Side-chain replacements in a minibinder against an HNH nuclease domain-containing protein

The target was an HNH nuclease domain-containing protein from Gammaproteobacteria, and the sequence used may represent only one domain of it. The site was a largely helical surface, with exposed hydrophobic side chains bordered by polar and charged ones.

Target sequence: MKITNEQIQETYIQGKRVHSNEISLKEASNIIAEATGMKEGSAHVYVNTFIKIMLGTGYKRTINSYGVDYYLKNIKKDFDIEILLTAIASIKKHLEYYEGVGKSSQPKIHNILKKYTQEMALSPIFNEISNNLRSQTLLSSLDSSETRKSRLKVAVKKPQELEVITKVYIRNPDVVAETLNRANGICEKCNHPAPFKRAKDNTPYLEVHHKIHLANGGYDTIENTLALCPNCHRELHYGSENT

Starting binder sequence: RRYEYQSPGLRMVGEETITRDDDGNVVVTIPFELTRNDDPNPANAVPFKFIITYDKDDGSETRALEF

Structure prediction before any mutation:
């Protein structure tokens, strides 16, 4: 008797409950069998496989390609990118095991993984990583001018917009204001006047930098700040002396 | 609430490398580890590579994750 798509869908629902320690694997297998008519042994295999997928561990028993796709689709929807990456790693381990023991390839599962890994490689987090890598300009500079100009002929002239989910720290405006007041228009690293004034209010342009970054546990206090000109601020972050 | 306590435990575990494949494309390979919030043990980290390939002729970018 063929395992139905509806039976597999129930293994996902109950598998999540096993993963969260709400019910046991045996309880889940019984619930699935009673609700859908799935053989209890088959339900056990599917739920156990789902648990291993969620944990990033390899598994030996093959589940059908619909099941793999259904699990990945719903993990993507119900969880986050780290769980989805973990799930893909588990299925990769399964494919390596399956092919390593002399069994035939599983081309449908390979194609499913390709779909999800290609989609993930284009996600905002990997877009941000690609865009923030210093090597992109270096990579371009290693090509000939002829090659660069060839790429430019077909390049999109207007930039694309990208929405990125990122963590931000809310700055205390009193810390910012007092840091700028303390500096009185003079960069606190190089001791030169701010290079220009803000258009909106004609005040000296300095940037407030946290000595210990907020992301690294630094406090948002005037003792933990410097008012810097753009050159000093960029040198601090990107200069050769910041190794 | 589950989004509030999750952070992507994605960490570069070395330097990016830049190579050329047999067709002359430029390949940037970035090694990562994923450390899960619910299992921070480094022995259980999930390694993978983020691979960016630049076509030698038109410069188009393709991306892949390799586990």
């Amino acid at each position: 008797m063929k395992i139905t798509n509806e039976q597999i869908q129930e293994t996902y629902i109950q598998g999540k409950r096993v993963h969260s320690n709400e019910i046991s694997l045996k309880e889940a297998s019984n619930i699935i069998a009673e609700a859908t008519g799935m053989k209890e042994g088959s339900a056990h295999v599917y739920v156990n496989t789902f648990i291993k997928i969620m944990l990033g561990t390899g598994y030996k028993r093959t589940i059908n390609s619909y099941g793999v796709d259904y699990y990945l689709k719903n993990i993507k929807k119900d969880f986050d990118i780290e769980i989805l990456l973990t799930a893909i790693a588990s299925i990769k381990k399964h494919l390596e095991y399956y092919e390593g023991v002399g069994k035939s390839s599983q081309p449908k599962i390979h194609n499913i993984l390709k779909k999800y890994t290609q989609e993930m490689a284009l996600s905002p987090i990997f877009n941000e990583i690609s865009n923030n890598l210093r090597s992109q300009t270096l990579l371009s500079s290693l090509d000939s001018s002829e090659t660069r100009k060839s790429r430019l002929k077909v390049a999109v002239k207007k930039p694309q917009e990208l929405e990125v989910i990122t963590k931000v720290y809310i700055r205390n405006p009193d810390v910012v204001a007092e840091t700028l007041n303390r500096a009185n228009g003079i960069c606190e690293k190089c001791n030169h006047p701010a290079p220009f004034k803000r258009a909106k209010d004609n005040t000296p342009y300095l940037e407030v930098h946290h000595k210990i970054h907020l992301a690294n546990g630094g406090y948002d206090t005037i003792e933990n700040t410097l008012a810097l000109c753009p050159n000093c601020h960029r040198e601090l972050h990107y200069g050769s002396e910041n190794t | 609430r589950r989004y509030e306590y999750q952070s992507p435990g994605l960490r570069m575990v070395g330097e990016e490398t830049i190579t050329r494949d047999d067709d002359g494309n430029v390949v940037v390979t970035i090694p990562f580890e994923l450390t899960r919030n619910d299992d921070p043990n480094p022995a259980n980290a999930v390694p993978f590579k983020f691979i960016i390939t630049y076509d030698k002729d038109d410069g188009s970018e393709t991306r892949a994750l390799e586990f």

All structures and effects on binding described here came from computational prediction, and none from experiment.

The binder had 67 residues, so any higher residue number belongs to the target. It began with its β-strands laid across the site. Its Phe32, Phe48, Phe50 and Leu65 covered a patch that included Leu85, Phe126 and Ile129, while its Glu61 and Arg63 formed hydrogen bonds near Ser130 and Asn127. Each round altered the best design so far, called the reference, and was judged against it.

In round 1, Y5F was computed to be strongly unfavorable. The binder's Tyr5, on the first strand, had no consistent contact with the target, yet removing its hydroxyl left the model unable to place the binder reliably. The contacts offered no explanation, and the starting design remained the reference.

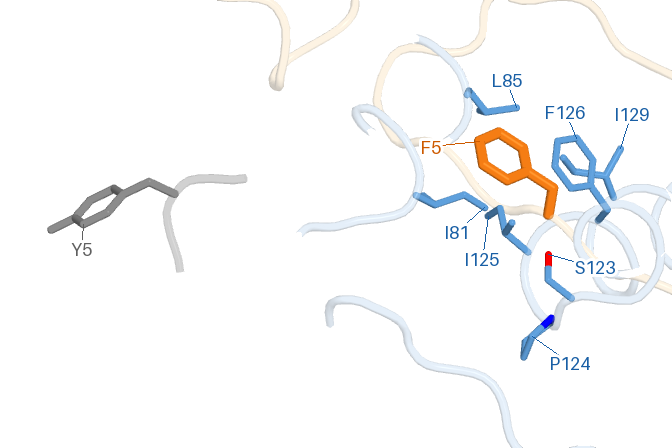
Y5F near target Ile125, Phe126 and Ile129, with the old side chain in gray, the new one in orange and target residues in blue. The close-ups each come from a single predicted structure, whose polar contacts are dashed; the text follows the consensus of the predictions, so the two can differ.

Round 2 combined L10Y and T35R, and the pair was computed to be favorable, becoming the reference. On the second strand, Leu10 had rested against Ile125, whereas Tyr10 lay against Glu82 and Ile83, a mixed surface that plausibly suited a ring with a polar tip. Neither residue at position 35 engaged the target. The binder also moved, bringing Tyr3 onto Ile129, Tyr5 onto Ile125 and Val46 onto Thr86, while Ile30 left Leu133. The gain could not be assigned to either replacement alone.

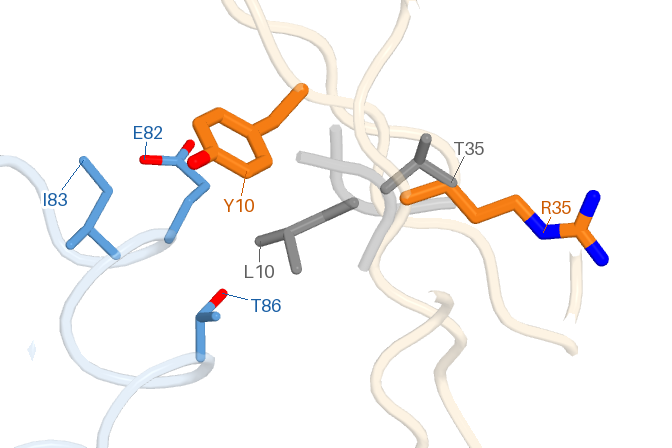
L10Y and T35R, with target Glu82, Ile83 and Thr86.

S7L, in round 3, was computed to be highly unfavorable. Ser7, on the binder's first strand, only grazed Glu82, and with leucine there no dependable binding arrangement emerged. A bulky nonpolar group may have fitted poorly beside that carboxylate.

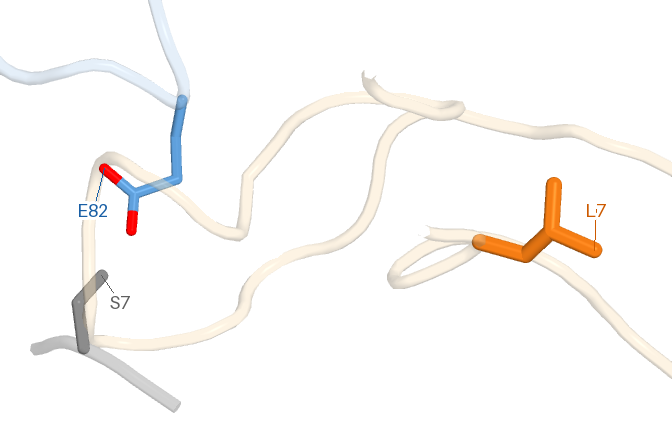
S7L beside target Glu82.

Round 4 paired I18Y with R63K and was computed to be essentially neutral, so neither was kept. On the third strand, the larger Tyr18 reached Leu138 as well as Leu142, which Ile18 already touched. On the sixth, Lys63 retained the hydrogen bond to Asn127 but gave up arginine's packing and its bond to the Ala121 backbone. It also no longer placed a positive charge near Arg134. Gains and losses may have balanced.

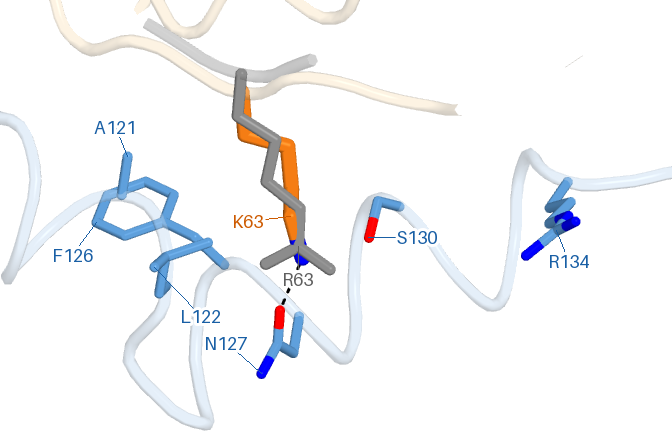
R63K among target Ala121, Leu122, Asn127 and Arg134.

For round 5, S7T together with F32M, the computed effect was unfavorable. Thr7 lost serine's light touch on Glu82. On the fourth strand, Phe32 had bridged Phe126 and Ile129, but Met32 reached only Ile129, and the binder shifted, breaking the salt bridge from its Glu61 to Arg134. A flexible chain may have covered this patch less well than a flat ring, although the threonine could equally have been responsible.

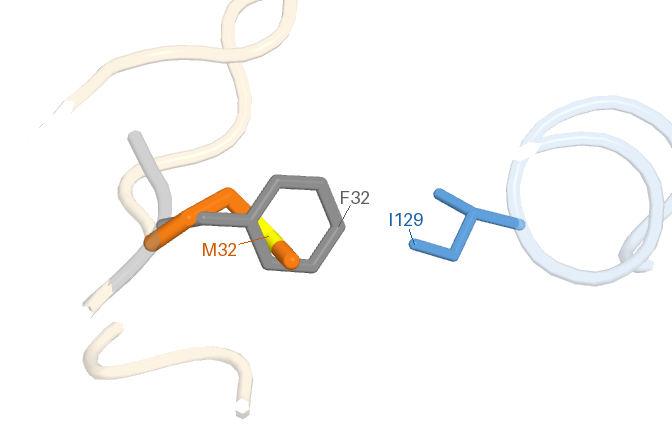
F32M next to target Ile129.

E61P, in round 6, made no appreciable computed difference and was not adopted. Glu61, on the sixth strand, had a hydrogen bond to Ser130 and a salt bridge with Arg134, whereas proline merely brushed Asn131. The binder's Tyr54 gained a bond to the Ser130 backbone, and its Arg63 lost the one to Ala121. The glutamate's polar contacts appeared dispensable.

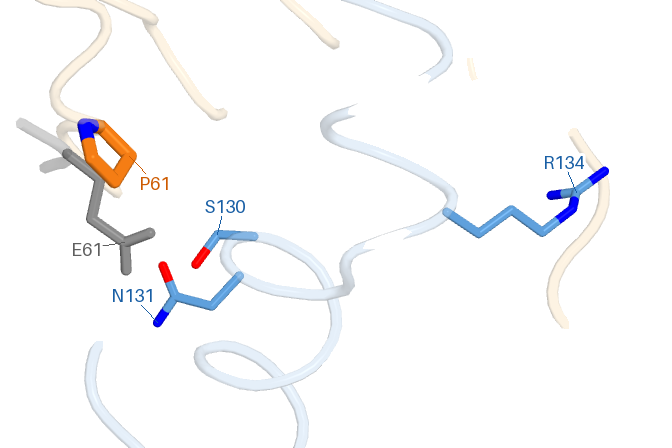
E61P with target Ser130, Asn131 and Arg134.

Round 7 introduced R63L, which was computed to be about neutral, and the reference stood. Leucine still lay against Ala121, Leu122 and Ser130, much as arginine had, but its side chain could form no hydrogen bonds. Nonpolar contact, perhaps helped by removing the charge near Arg134, seemed sufficient here.

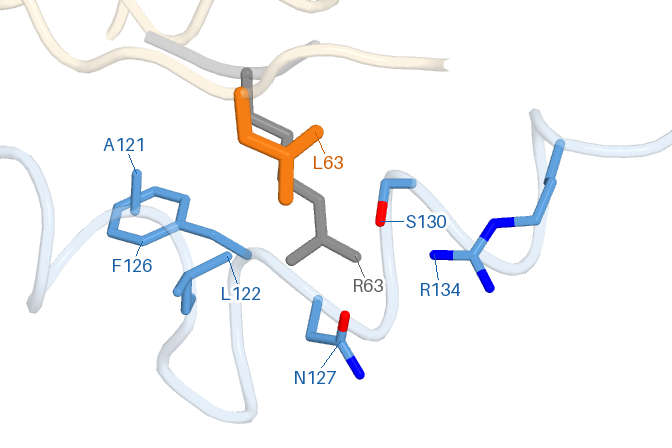
R63L among target Ala121, Leu122, Asn127 and Ser130.

In round 8, Y5P with Y10D was computed to be severely unfavorable. The binder's Tyr5 had been covering Ile125 and Ile129, and its Tyr10 had been covering Glu82 and Ile83. Without these rings, no credible complex was predicted. Proline could have disrupted the first strand and aspartate could have been repelled by Glu82, but their effects were not separated.

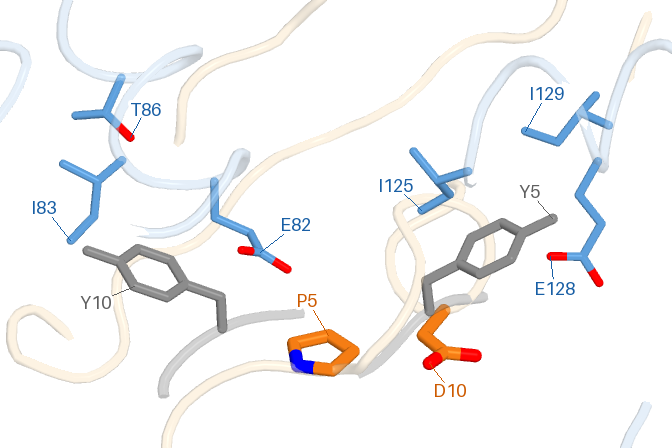
Y5P and Y10D, with target Glu82, Ile83, Ile125 and Ile129.

Round 9 tested R63K alone, and the computed result was practically unchanged, so arginine stayed. As in round 4, lysine kept only its bond to Asn127, and the binder's Glu61 let go of Ser130. Since lysine cost little by itself, the earlier I18Y had probably contributed little either.

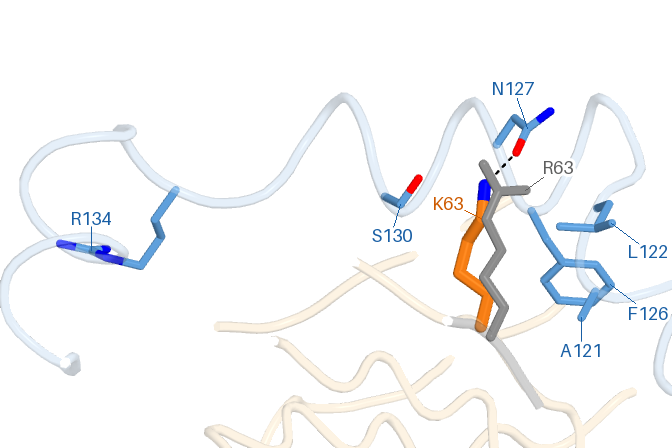
R63K with target Ala121, Asn127, Ser130 and Arg134.

Round 10 returned to Y5F, which was computed to be favorable and entered the reference. Tyr5 had touched both Ile125 and Ile129, while Phe5 touched only Ile129. The binder resettled, with Ile30 and Ile52 closing onto Ile129 and Arg1 forming a salt bridge with Glu128, although Glu61 lost its bridge to Arg134. The contrast with round 1 probably reflected the intervening movement. Position 5 now faced a hydrophobic surface, where a ring without a hydroxyl would be easier to bury.

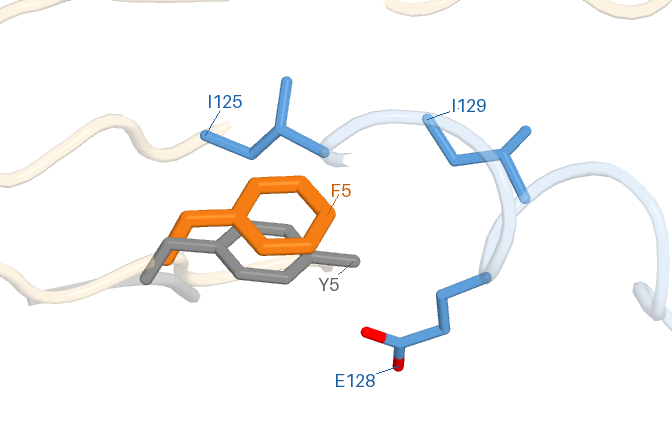
Y5F with target Ile125, Glu128 and Ile129.

The replacement in round 11, M12L, was computed to be unfavorable. Met12, on the second strand, lightly touched Leu85 and Ile125, and the shorter, branched leucine reached only Ile125. The binder moved, losing the Arg1 salt bridge and the contacts of Ile30 and Ile52 with Ile129. Methionine's reach and flexibility may have suited this space better.

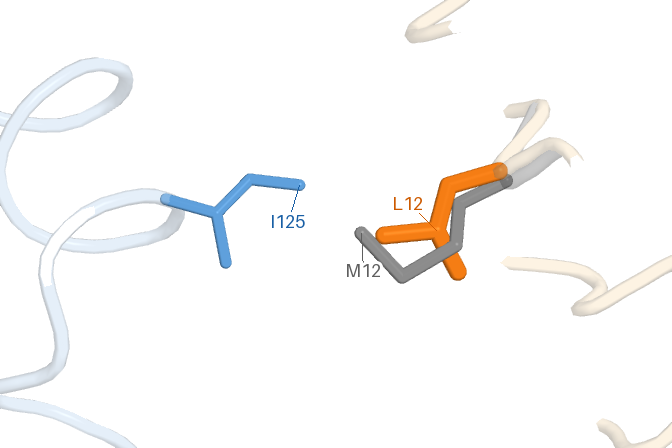
M12L beside target Ile125.

With R63H in round 12, the computed change was unfavorable. Arg63 had been bonded to the backbones of Ala121 and Ser123 and to Asn127, and histidine kept only the last of these bonds. The binder shifted, parting Phe50 from Ala121, Ile30 from Ile129 and Arg1 from Glu128. Because lysine and leucine had been tolerated in an earlier reference, the fit of the rigid ring seemed a likelier cause than the missing bonds.

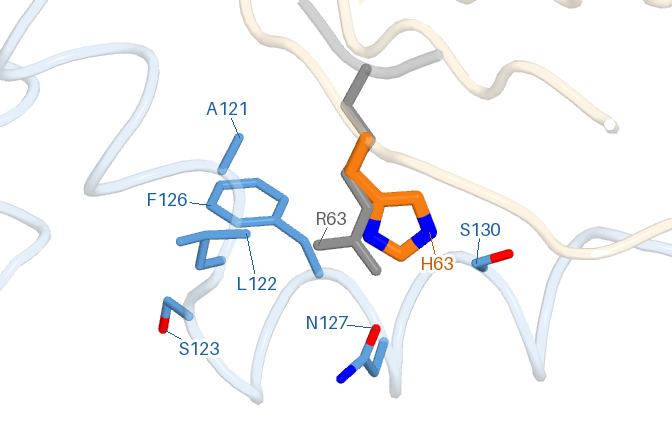
R63H among target Ala121, Ser123 and Asn127.

Round 13 made the replacement R20E, computed to be very unfavorable. Arg20, on the third strand, had only marginal contact with Leu138 and Leu142, yet the glutamate variant could not be positioned with any certainty. Such slight contacts did not account for so large an effect, though the charge reversal may have mattered.

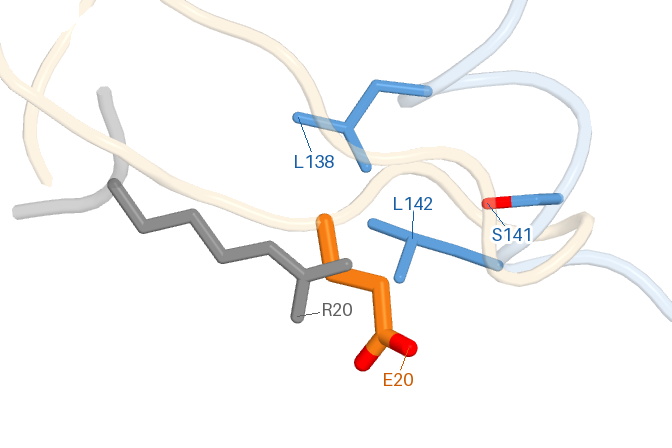
R20E near target Leu138, Ser141 and Leu142.

In round 14, V13T and P47K together were computed to be neither favorable nor unfavorable, and were set aside. These positions, on the second and fifth strands, had no lasting target contact before or after. The binder nevertheless moved, gaining contacts from Phe5 to Ile125, Ser7 to Glu82 and Ile18 to Leu138, while losing the Arg1 salt bridge and some packing on Ile129. Those losses, also seen in round 11, could evidently be offset.

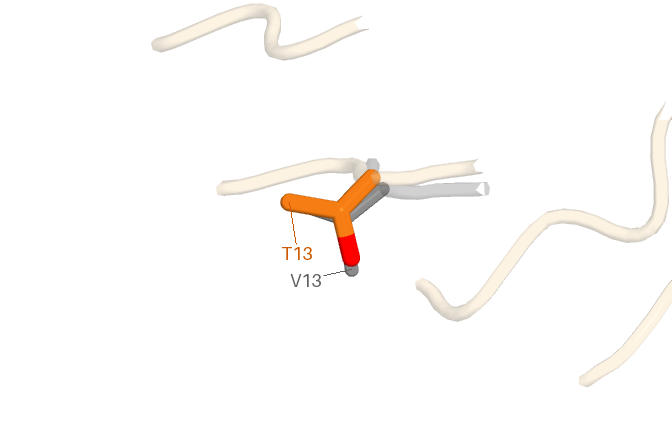
V13T, with no target residue close enough to be drawn.

I30V, in round 15, was computed to be favorable and was carried forward. On the fourth strand, valine lay against Ile129 just as isoleucine had, and the binder's Arg1 gained contact with Arg134. Trimming one methyl group may have eased a crowded spot, but the contacts gave little direct evidence.

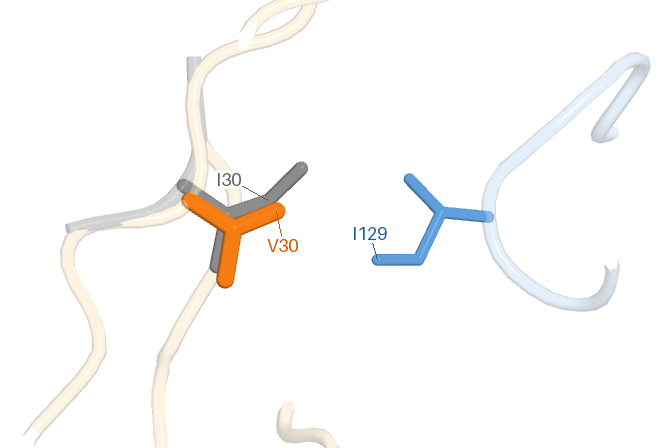
I30V against target Ile129.

Round 16 brought Y3W, whose computed effect was markedly unfavorable. Tyr3, on the first strand, lay on Glu128 and Ile129, and tryptophan kept those contacts while extending to Asn132. However, the salt bridges from the binder's Arg1 to Glu128 and from its Glu16 to Arg134 both disappeared. The larger ring may have displaced neighboring charged groups.

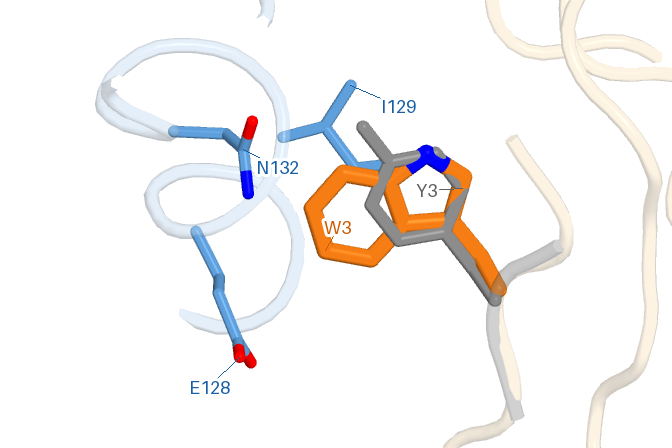
Y3W with target Glu128, Ile129 and Asn132.

N41D, in round 17, was computed to be unfavorable. This binder loop position made no regular contact with the target as either residue. Elsewhere, Tyr54 lost its bond to the Asn131 backbone, Arg1 left Arg134, and Arg63 replaced Glu61 as the partner of Ser130. Why a distant charge should do this was unclear.

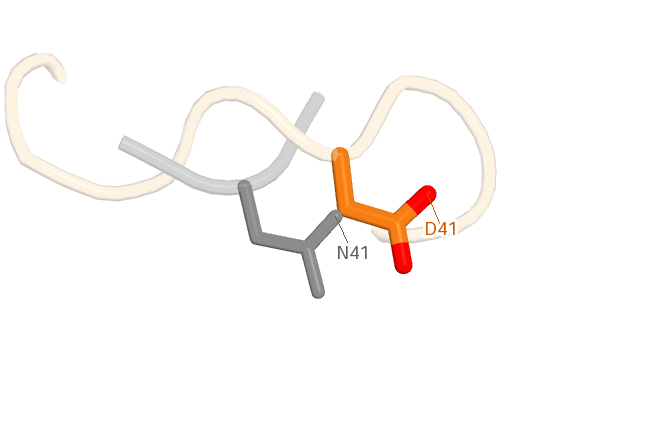
N41D, with no target residue near enough to be shown.

The best design was the reference from round 15, carrying Y5F, L10Y, I30V and T35R. It was predicted to bind far better than the starting design, with a confidently modelled interface.

Final binder sequence: RRYEFQSPGYRMVGEETITRDDDGNVVVTVPFELRRNDDPNPANAVPFKFIITYDKDDGSETRALEF

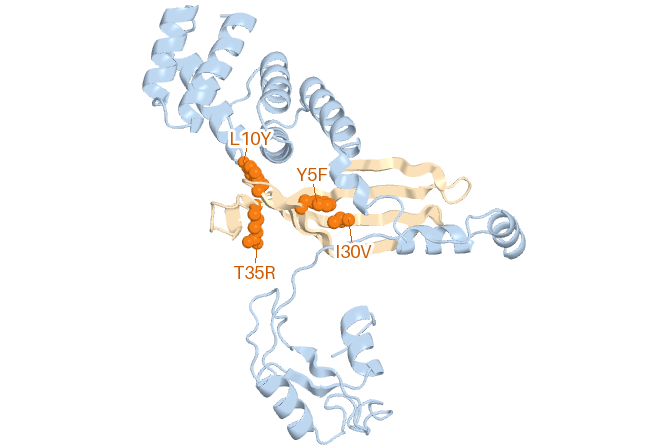
The final complex, with the target in pale blue, the binder in pale orange and side chains that differ from the start as orange spheres.

The predictions favored a broad hydrophobic face over the target's Leu85, Ile125, Phe126 and Ile129. In the binder, this meant phenylalanine at position 5 once it faced the patch, tyrosine rather than tryptophan at 3, methionine at 12 and the compact valine at 30. Phe32, Phe48, Phe50, Ile52 and Leu65 completed the face, although none was tested alone. Tyr10, introduced together with Arg35, extended it toward Glu82 and Ile83.

At the rim, the favored design paired the binder's Arg1 with Glu128 and its Glu16 with Arg134, and kept a small serine at 7. Position 61 tolerated proline, and position 63 accepted arginine, lysine or leucine. The predictions argued against histidine at 63, leucine at 7 or 12, proline at 5 combined with aspartate at 10, and acidic residues at 20 or 41.